A two-helix minibinder against a DUF4440 protein

Our starting design is a minibinder of 63 residues, with two helices lying across the strands and neighboring loops of a DUF4440 domain-containing protein from Burkholderiales.

The target sequence: MNLNLNLNQAIEKLQTLCRQGDAAVLHREMFCADCSINGEGTPVITVGGDLLPMLTDMLKITPHLSIRSVRTVAINEGAAITWLEWTSPPAGGAGDQIAMRSLTAWRKEQDGWRIAADMYGFGPFAGN

The starting binder: MSKKKKKELEKQEKEAEKAYKEMREFAYEAVKKNGNLEIADEFEEELEQMLKKQKKMLLEMFE

In silico complex, binder last:
């Protein structure tokens, strides 16, 4: 119970920081120093400056991003996996919703939960 | 495809496979802690699907 509550708070923080649009703050607050992100159309990215341009571009495209956990699996008190759906209206307001899905590995660090690894694809998870 | 492009494609595929393996190993620890093989299988199937799609897109980008 408390583990799920704390992780839900981390997901809410992630959404809030994405909507605030400051990629440097988002990067510092929500991603582990050794984080890798991999997915459709991008190479694997690690911290050290390479992740920041990716986050900057994402925030420009999806200024009203919503994040929902479809499933959360606790590994232990400091590690978890989430199935996240990321959605946003297009920046111009008209047209189909932008949708992505990710399998996100989280690690609890001294001052909060951060993303340790993420693998993503376009569109929602199947079955709904 | 040029020799330079082919070398870069192989590098990107190797990095994608490394990320997939790291995520898969993370799920195995979840199975050991929770004893739920169905969740681990579902996680791994989704990772494999994402990896296959990523490799297809990488190939298209370099061809």
């Amino acid at each position: 119970m408390n583990l799920n509550l704390n992780l839900n708070q981390a997901i809410e923080k992630l959404q809030t920081l994405c909507r605030q649009g400051d990629a440097a703050v988002l990067h510092r607050e929500m991603f582990c120093a050794d984080c890798s992100i991999n997915g459709e159309g991008t190479p694997v990215i690690t911290v050290g400056g390479d992740l920041l341009p990716m986050l900057t571009d994402m925030l420009k495209i999806t200024p009203h991003l919503s994040i929902r956990s479809v499933r959360t699996v606790a590994i232990n008190e400091g590690a978890a996996i989430t199935w996240l759906e990321w959605t946003s209206p297009p920046a111009g307001g008209a047209g189909d919703q932008i949708a992505m899905r990710s399998l996100t590995a989280w690690r609890k660090e001294q001052d909060g939960w951060r993303i340790a690894a993420d693998m993503y694809g376009f569109g929602p998870f199947a079955g709904n | 495809m040029s020799k330079k492009k082919k070398k870069e494609l192989e590098k990107q595929e190797k990095e994608a496979e490394k990320a997939y393996k790291e995520m898969r190993e993370f799920a195995y620890e979840a199975v050991k802690k929770n004893g739920n093989l169905e969740i681990a299988d579902e996680f791994e199937e989704e990772l494999e699907q994402m990896l296959k799609k990523q490799k297809k897109m990488l190939l298209e980008m370099f061809e």

Nothing here was measured experimentally; all structures and outcomes are computational predictions.

On the binder's first helix, Met23 and Phe26 cover the target's Ala105 and its neighbors. On the second, Phe43, Leu47 and Met50 gather around the target's Leu103, while Glu42 and Glu46 pair with its Arg71 and Arg101. Each step mutates the reference, meaning the best design so far. Mutations always refer to the binder.

We begin with E46R and Q54R. Besides pairing with Arg101, Glu46 lies against the target's Leu103 and Phe125, and Gln54 hydrogen-bonds to the target's Asn38. The modeled complex suggests that these mutations greatly loosen binding. No reliable pose emerges. Placing arginine opposite Arg101 plausibly turns attraction into repulsion, though Q54R may share the blame.

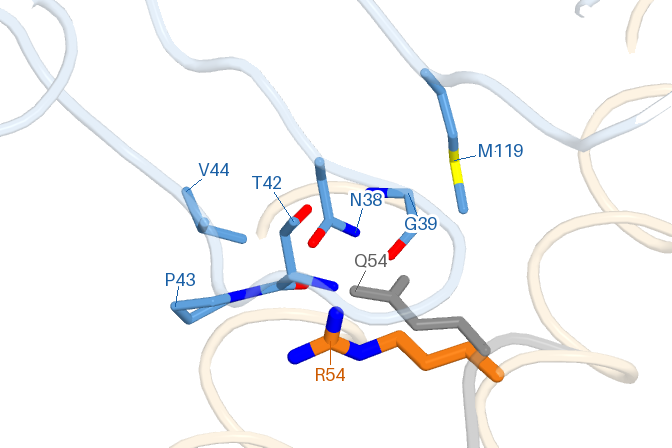
Q54R is laid onto the earlier pose near the target's Asn38 and Gly39, with the old side chain gray, the new one orange and target residues blue. Each close-up shows one of several predicted models, with close polar atoms joined by dashes; the description keeps to bonds found in a majority of the models.

Step two combines E46M, at the same salt bridge, with L51M, where leucine touches the target's Met119. Against the reference, the prediction is much weaker binding. Again the model cannot place the binder with confidence. Methionine avoids repulsion but cannot pair with Arg101, so the missing acid is a suspect common to both steps.

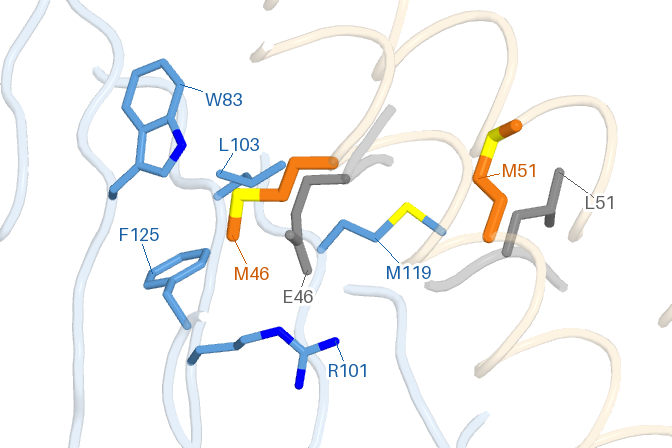
E46M and L51M are laid onto the earlier pose beside the target's Arg101, Leu103 and Met119.

Step three brings K53A and M57F. Lys53 rests on the target's Glu40, and Met57 only grazes that loop. Here's what the pair does: it raises predicted affinity substantially. Ala53 still touches Glu40, while Phe57 settles onto the target's Gly41 and Thr42. Glycine leaves backbone exposed, which probably suits a flat ring, although the two mutations are not separated. Both enter the reference.

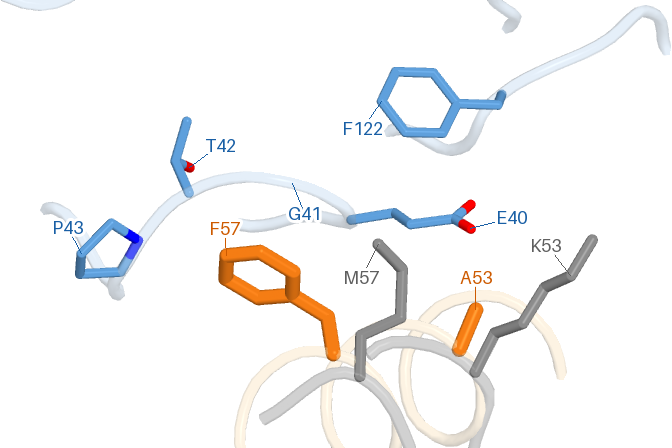
M57F and K53A are shown with the target's Glu40, Gly41 and Thr42.

Step four is A19S with E22I. Ala19 sits against the target's Asn38, and Glu22 has no steady partner. This yields a binder predicted to grip more firmly than the reference. Ser19 hydrogen-bonds to the target's Ser36 and Asn38, and Ile22 meets its Ser36 and Val47. A small hydroxyl suits those polar neighbors, and isoleucine buries surface that glutamate left unused; either could account for the gain. We carry both forward.

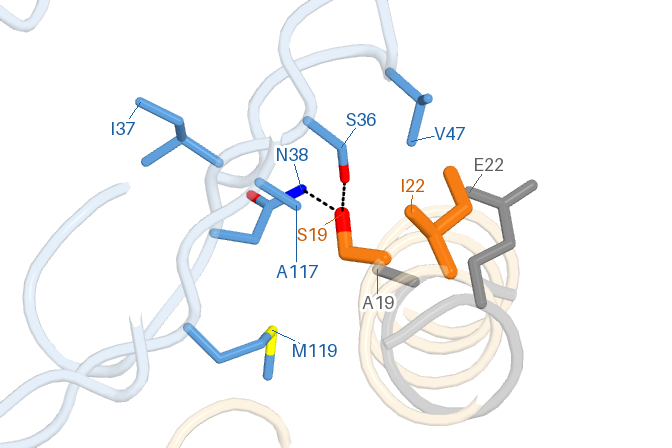
A19S and E22I appear beside the target's Ser36, Asn38 and Val47.

Step five makes E15A, K33R, F43T and L51R. On the target, Glu15 touches Val44 and Thr46 and bonds to the backbone of Val47, Lys33 leans on Ile75, Phe43 covers Ile81, Trp83 and Leu103, and Leu51 brushes Met119. The model suggests a far looser complex, with no dependable pose. Stripping the ring from that hydrophobic patch is a likely cause, but any of the four could contribute.

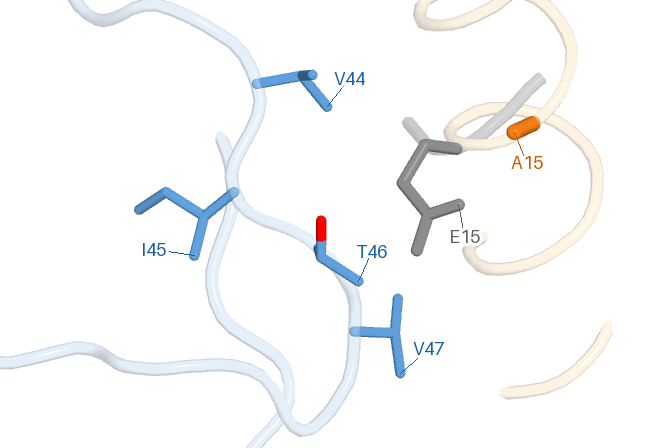
E15A is laid onto the earlier pose near the target's Val44, Thr46 and Val47.

Step six pairs K18Q with M50V. Lys18 lies on the target's Val47, while Met50 stretches across its Arg101, Ser102, Leu103, Met119, Tyr120 and Phe125. Versus the reference, binding is predicted to be much weaker. Val50 retains only Met119 and Tyr120, and Gln18 hardly reaches Val47. Valine is probably too short for this site, and it is also a poorer helix former.

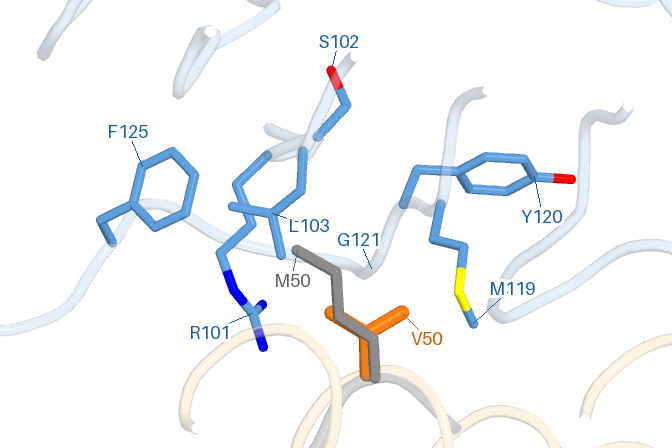
M50V is shown among the target's Arg101, Leu103, Met119 and Tyr120.

Step seven makes M23L, V31A, M50L and Q54S. Met23 spans the target's Leu103 to Ala105 and Ala117 to Met119, Val31 has no stable contact, Met50 fills the site we just saw, and Gln54 bonds to Asn38. What does this do? It raises predicted affinity. Leu23 keeps most of methionine's footprint, and Leu50, unlike valine, still reaches Arg101 and Leu103. Ser54 gives up the hydrogen bond but stays on the target's Gly39, and Ala31 remains uninvolved. Leucine may fill both sites with less flexibility to lose, though no single mutation can take the credit. All four join the reference.

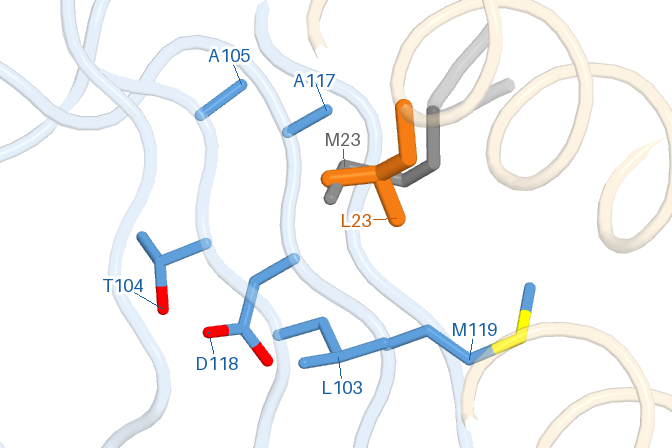
M23L is shown against the target's Thr104, Ala105, Ala117 and Met119.

Step eight shortens two acids, with E42D and E44D. Glu42 pairs with the target's Arg71, while Glu44 makes no lasting contact. The resulting binder is expected to hold about as firmly, so the reference stays. Asp42 preserves the salt bridge and Asp44 remains free, suggesting that length matters little here while the charge is kept.

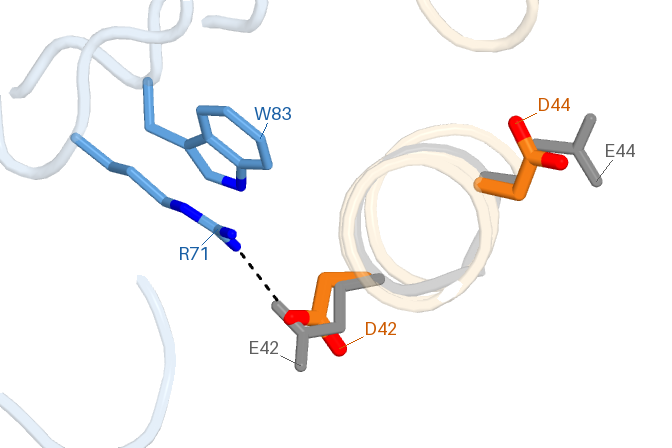
E42D and E44D are shown with the target's Arg71 and Trp83.

Step nine is Y20R with E46K. Tyr20 skims the target's Met119, and Glu46 holds its bridge to Arg101. The modeled complex points to looser binding. Arg20 gains contact with Met119, and Lys46 still lies on Leu103 and Phe125, but the bridge is gone. A new one, from the binder's Glu38 to the target's Arg71, apparently fails to compensate.

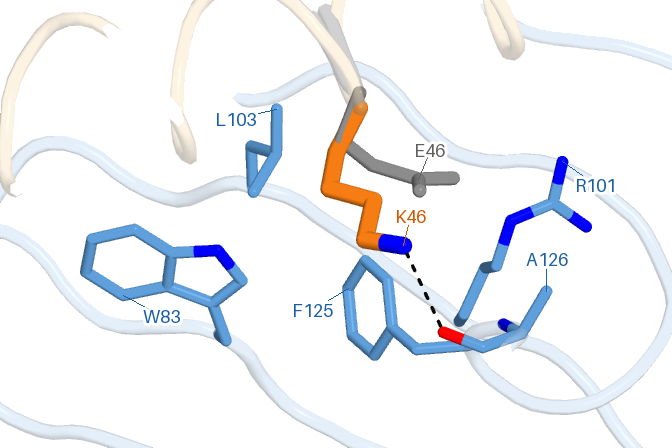
E46K appears beside the target's Arg101, Leu103 and Phe125.

Step ten combines E15D, E29Q, N34I and E42Q. On the target, Glu15 touches Val44 and Thr46, Glu29 rests on Ile75, Asn34 bonds to the backbone of Ala74, and Glu42 pairs with Arg71. The prediction against the reference: much weaker. Asp15 loses its contacts, Ile34 cannot make the backbone bond, and Gln42 offers Arg71 only a neutral hydrogen bond, while Gln29 stays on Ile75. Several modest losses may be adding up.

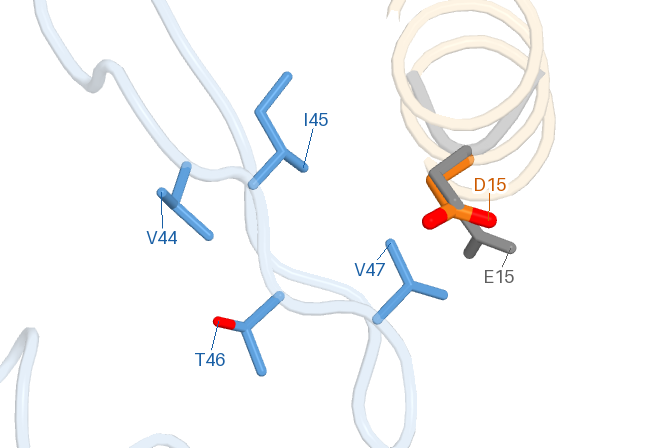
E15D is shown near the target's Val44 and Thr46.

Step eleven brings Q12M, E29D, E46F and L47Y. Gln12 bonds to the backbone of the target's Val44, Glu29 touches Ile75, Glu46 pairs with Arg101, and Leu47 sits on Leu103 and Met119. Together these sharply lower predicted affinity. Phe46 spreads over more of the target, including Tyr120 and Gly121, but forms no salt bridge. Tyr47 largely loses leucine's packing, Met12 loses the backbone bond, and Asp29 stays on Ile75. A wider footprint seemingly cannot make up for lost charge pairing and fit.

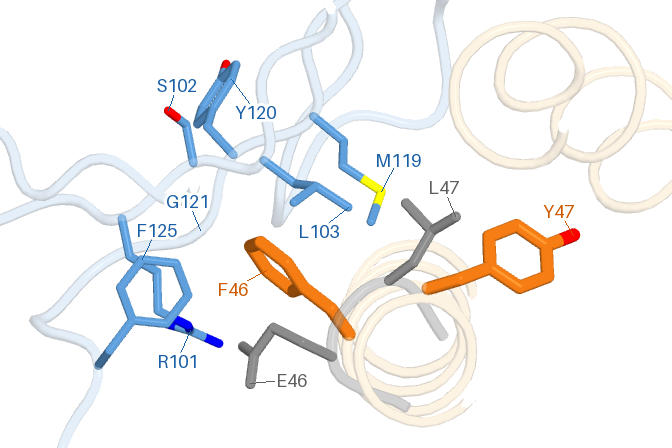
E46F and L47Y are shown among the target's Arg101, Leu103, Met119 and Tyr120.

Step twelve makes L23F, I39Y, L47A and L58M. Leu23 sits over the target's Ala105 and Ala117, Ile39 on its Val73, and Leu47 on its Leu103 and Met119, while Leu58 scarcely meets Pro43 and Val44. This binder is predicted to grip far less firmly, and its placement is uncertain. Crowding at positions 23 and 39 and a cavity at 47 are plausible reasons.

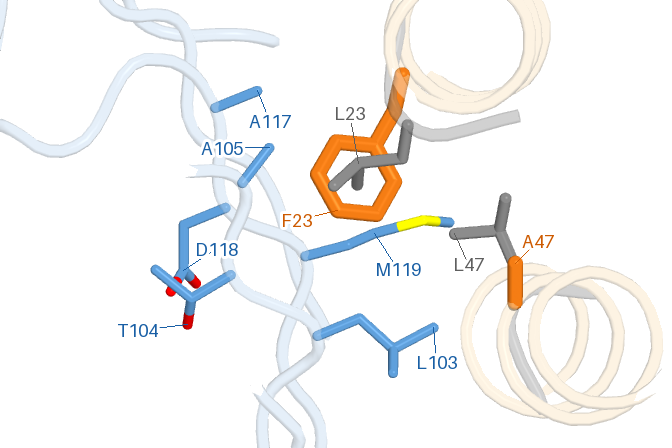
L23F and L47A are shown with the target's Leu103, Ala105, Ala117 and Met119.

Step thirteen is E15Q with K18E. Glu15 lies on the target's Val44 and Thr46, and Lys18 is just within reach of its Ser36. The model suggests essentially unchanged binding, and we keep the reference. Gln15 makes only glancing contacts, as does Glu18. This edge of the interface seems to contribute little, which makes E15D a less likely culprit in step ten.

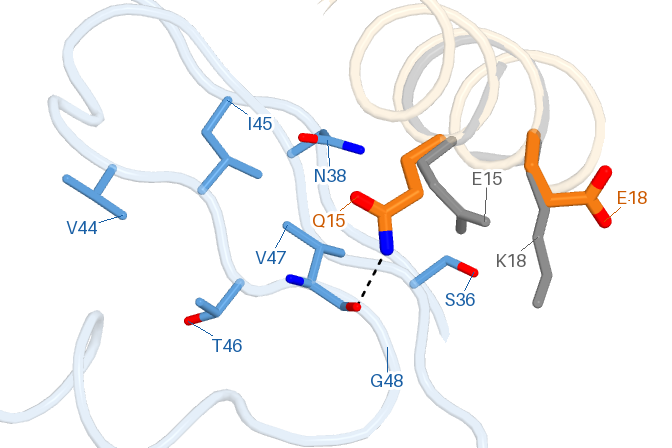
E15Q and K18E appear near the target's Ser36, Val44 and Thr46.

Step fourteen pairs L23F with L58Y, changing the leucine over the target's Ala105 and Ala117 and the peripheral one near its Pro43. Compared with the reference, predicted binding is much weaker. Tyr58 finds no steady partner. Phe23 still covers the site, but the binder's Ser19, Ile22 and Glu29 each lose a contact, as though the larger ring were displacing the first helix.

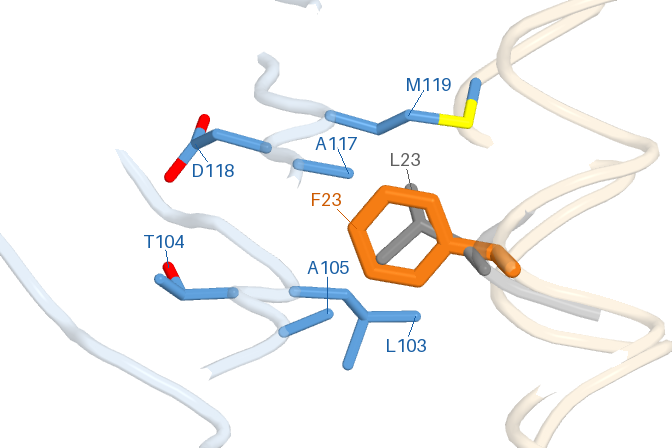
L23F is shown against the target's Leu103, Ala105, Ala117 and Met119.

Step fifteen combines Q12M and E15Q, both at residues that contact the target's Val44. Here the predicted affinity stays about the same, and so does the reference. Met12 forfeits the backbone hydrogen bond, and both new side chains merely brush the target. These contacts look dispensable, so the loss in step eleven probably arose elsewhere.

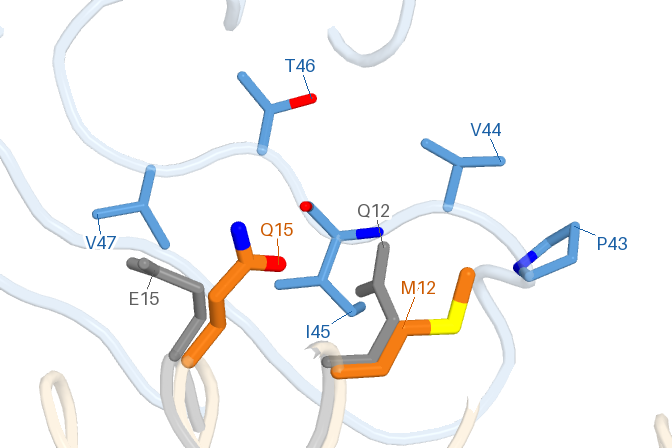
E15Q and Q12M are shown along the target's Pro43 to Val47.

Step sixteen is S19L with N34D. Ser19 hydrogen-bonds to the target's Ser36 and Asn38, and Asn34 to the backbone of its Ala74. This yields a binder expected to grip about as firmly, leaving the reference in place. Asp34 loses its contact, while Leu19 lies against the target's Ser36, Ile37, Asn38 and Met119. The added packing may offset the lost hydrogen bonds.

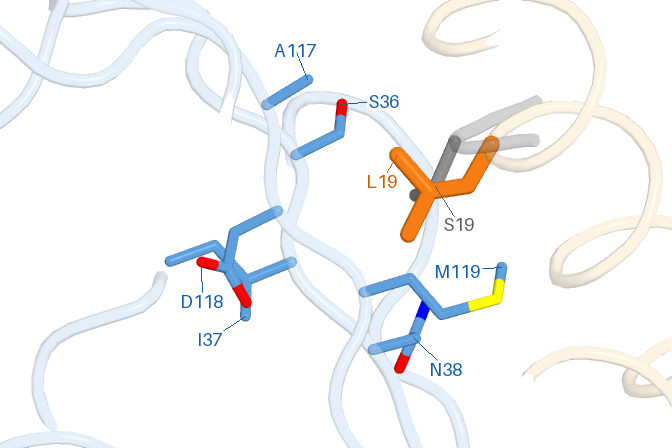
S19L appears beside the target's Ser36, Asn38 and Met119.

Step seventeen makes L23H and S54E. Leu23 occupies its site over the target's Ala105 and Ala117, and Ser54 touches Gly39. The modeled complex suggests much looser binding. Yet His23 hydrogen-bonds to the target's backbone at Leu103, Asp118 and Met119, and Glu54 bonds to Asn38 and Gly39. Packing on Thr104 and Ala105 disappears, however, and burying polar groups may cost more than their new bonds repay.

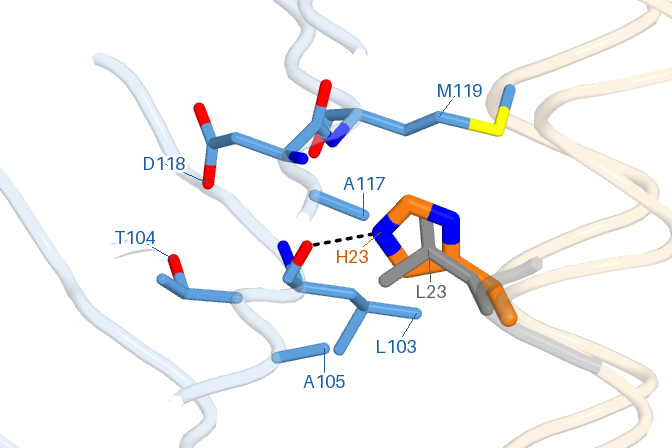
L23H is shown among the target's Leu103, Ala105, Asp118 and Met119.

The best design overall is the one from step seven, carrying A19S, E22I, M23L, V31A, M50L, K53A, Q54S and M57F. It is predicted to bind far better than the start, with a confidently modeled interface.

Its sequence: MSKKKKKELEKQEKEAEKSYKILREFAYEAAKKNGNLEIADEFEEELEQLLKASKKFLLEMFE

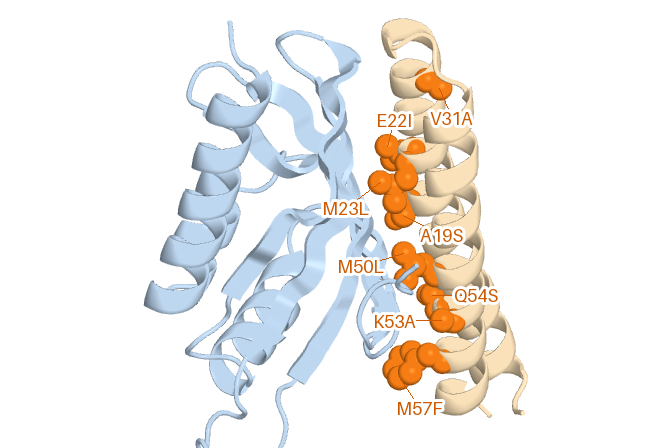
The whole final complex shows the target in pale blue and the binder in pale orange, with side chains that differ from the start as orange spheres.

So what does this target want? Bearing in mind that every mutation came with others, the predictions favor a closely fitted hydrophobic center: leucines at binder positions 23, 47 and 50 on the strands bearing the target's Leu103 and Met119, with Phe26 and Phe43 toward its Ile81. They favor acids opposite the target's arginines, either glutamate or aspartate at 42 and especially glutamate at 46, since every variant replacing that residue fares worse.

Around this center, they favor phenylalanine at 57 on the target's Gly41 loop, alongside alanine at 53, and isoleucine at 22, with serine or leucine at 19. Binder positions 12, 15 and 18 look more forgiving. What the predictions discourage is a ring at 23, a shortened side chain at 43, 47 or 50, tyrosine at 47, and giving up the charge at 46, even in exchange for extra contacts.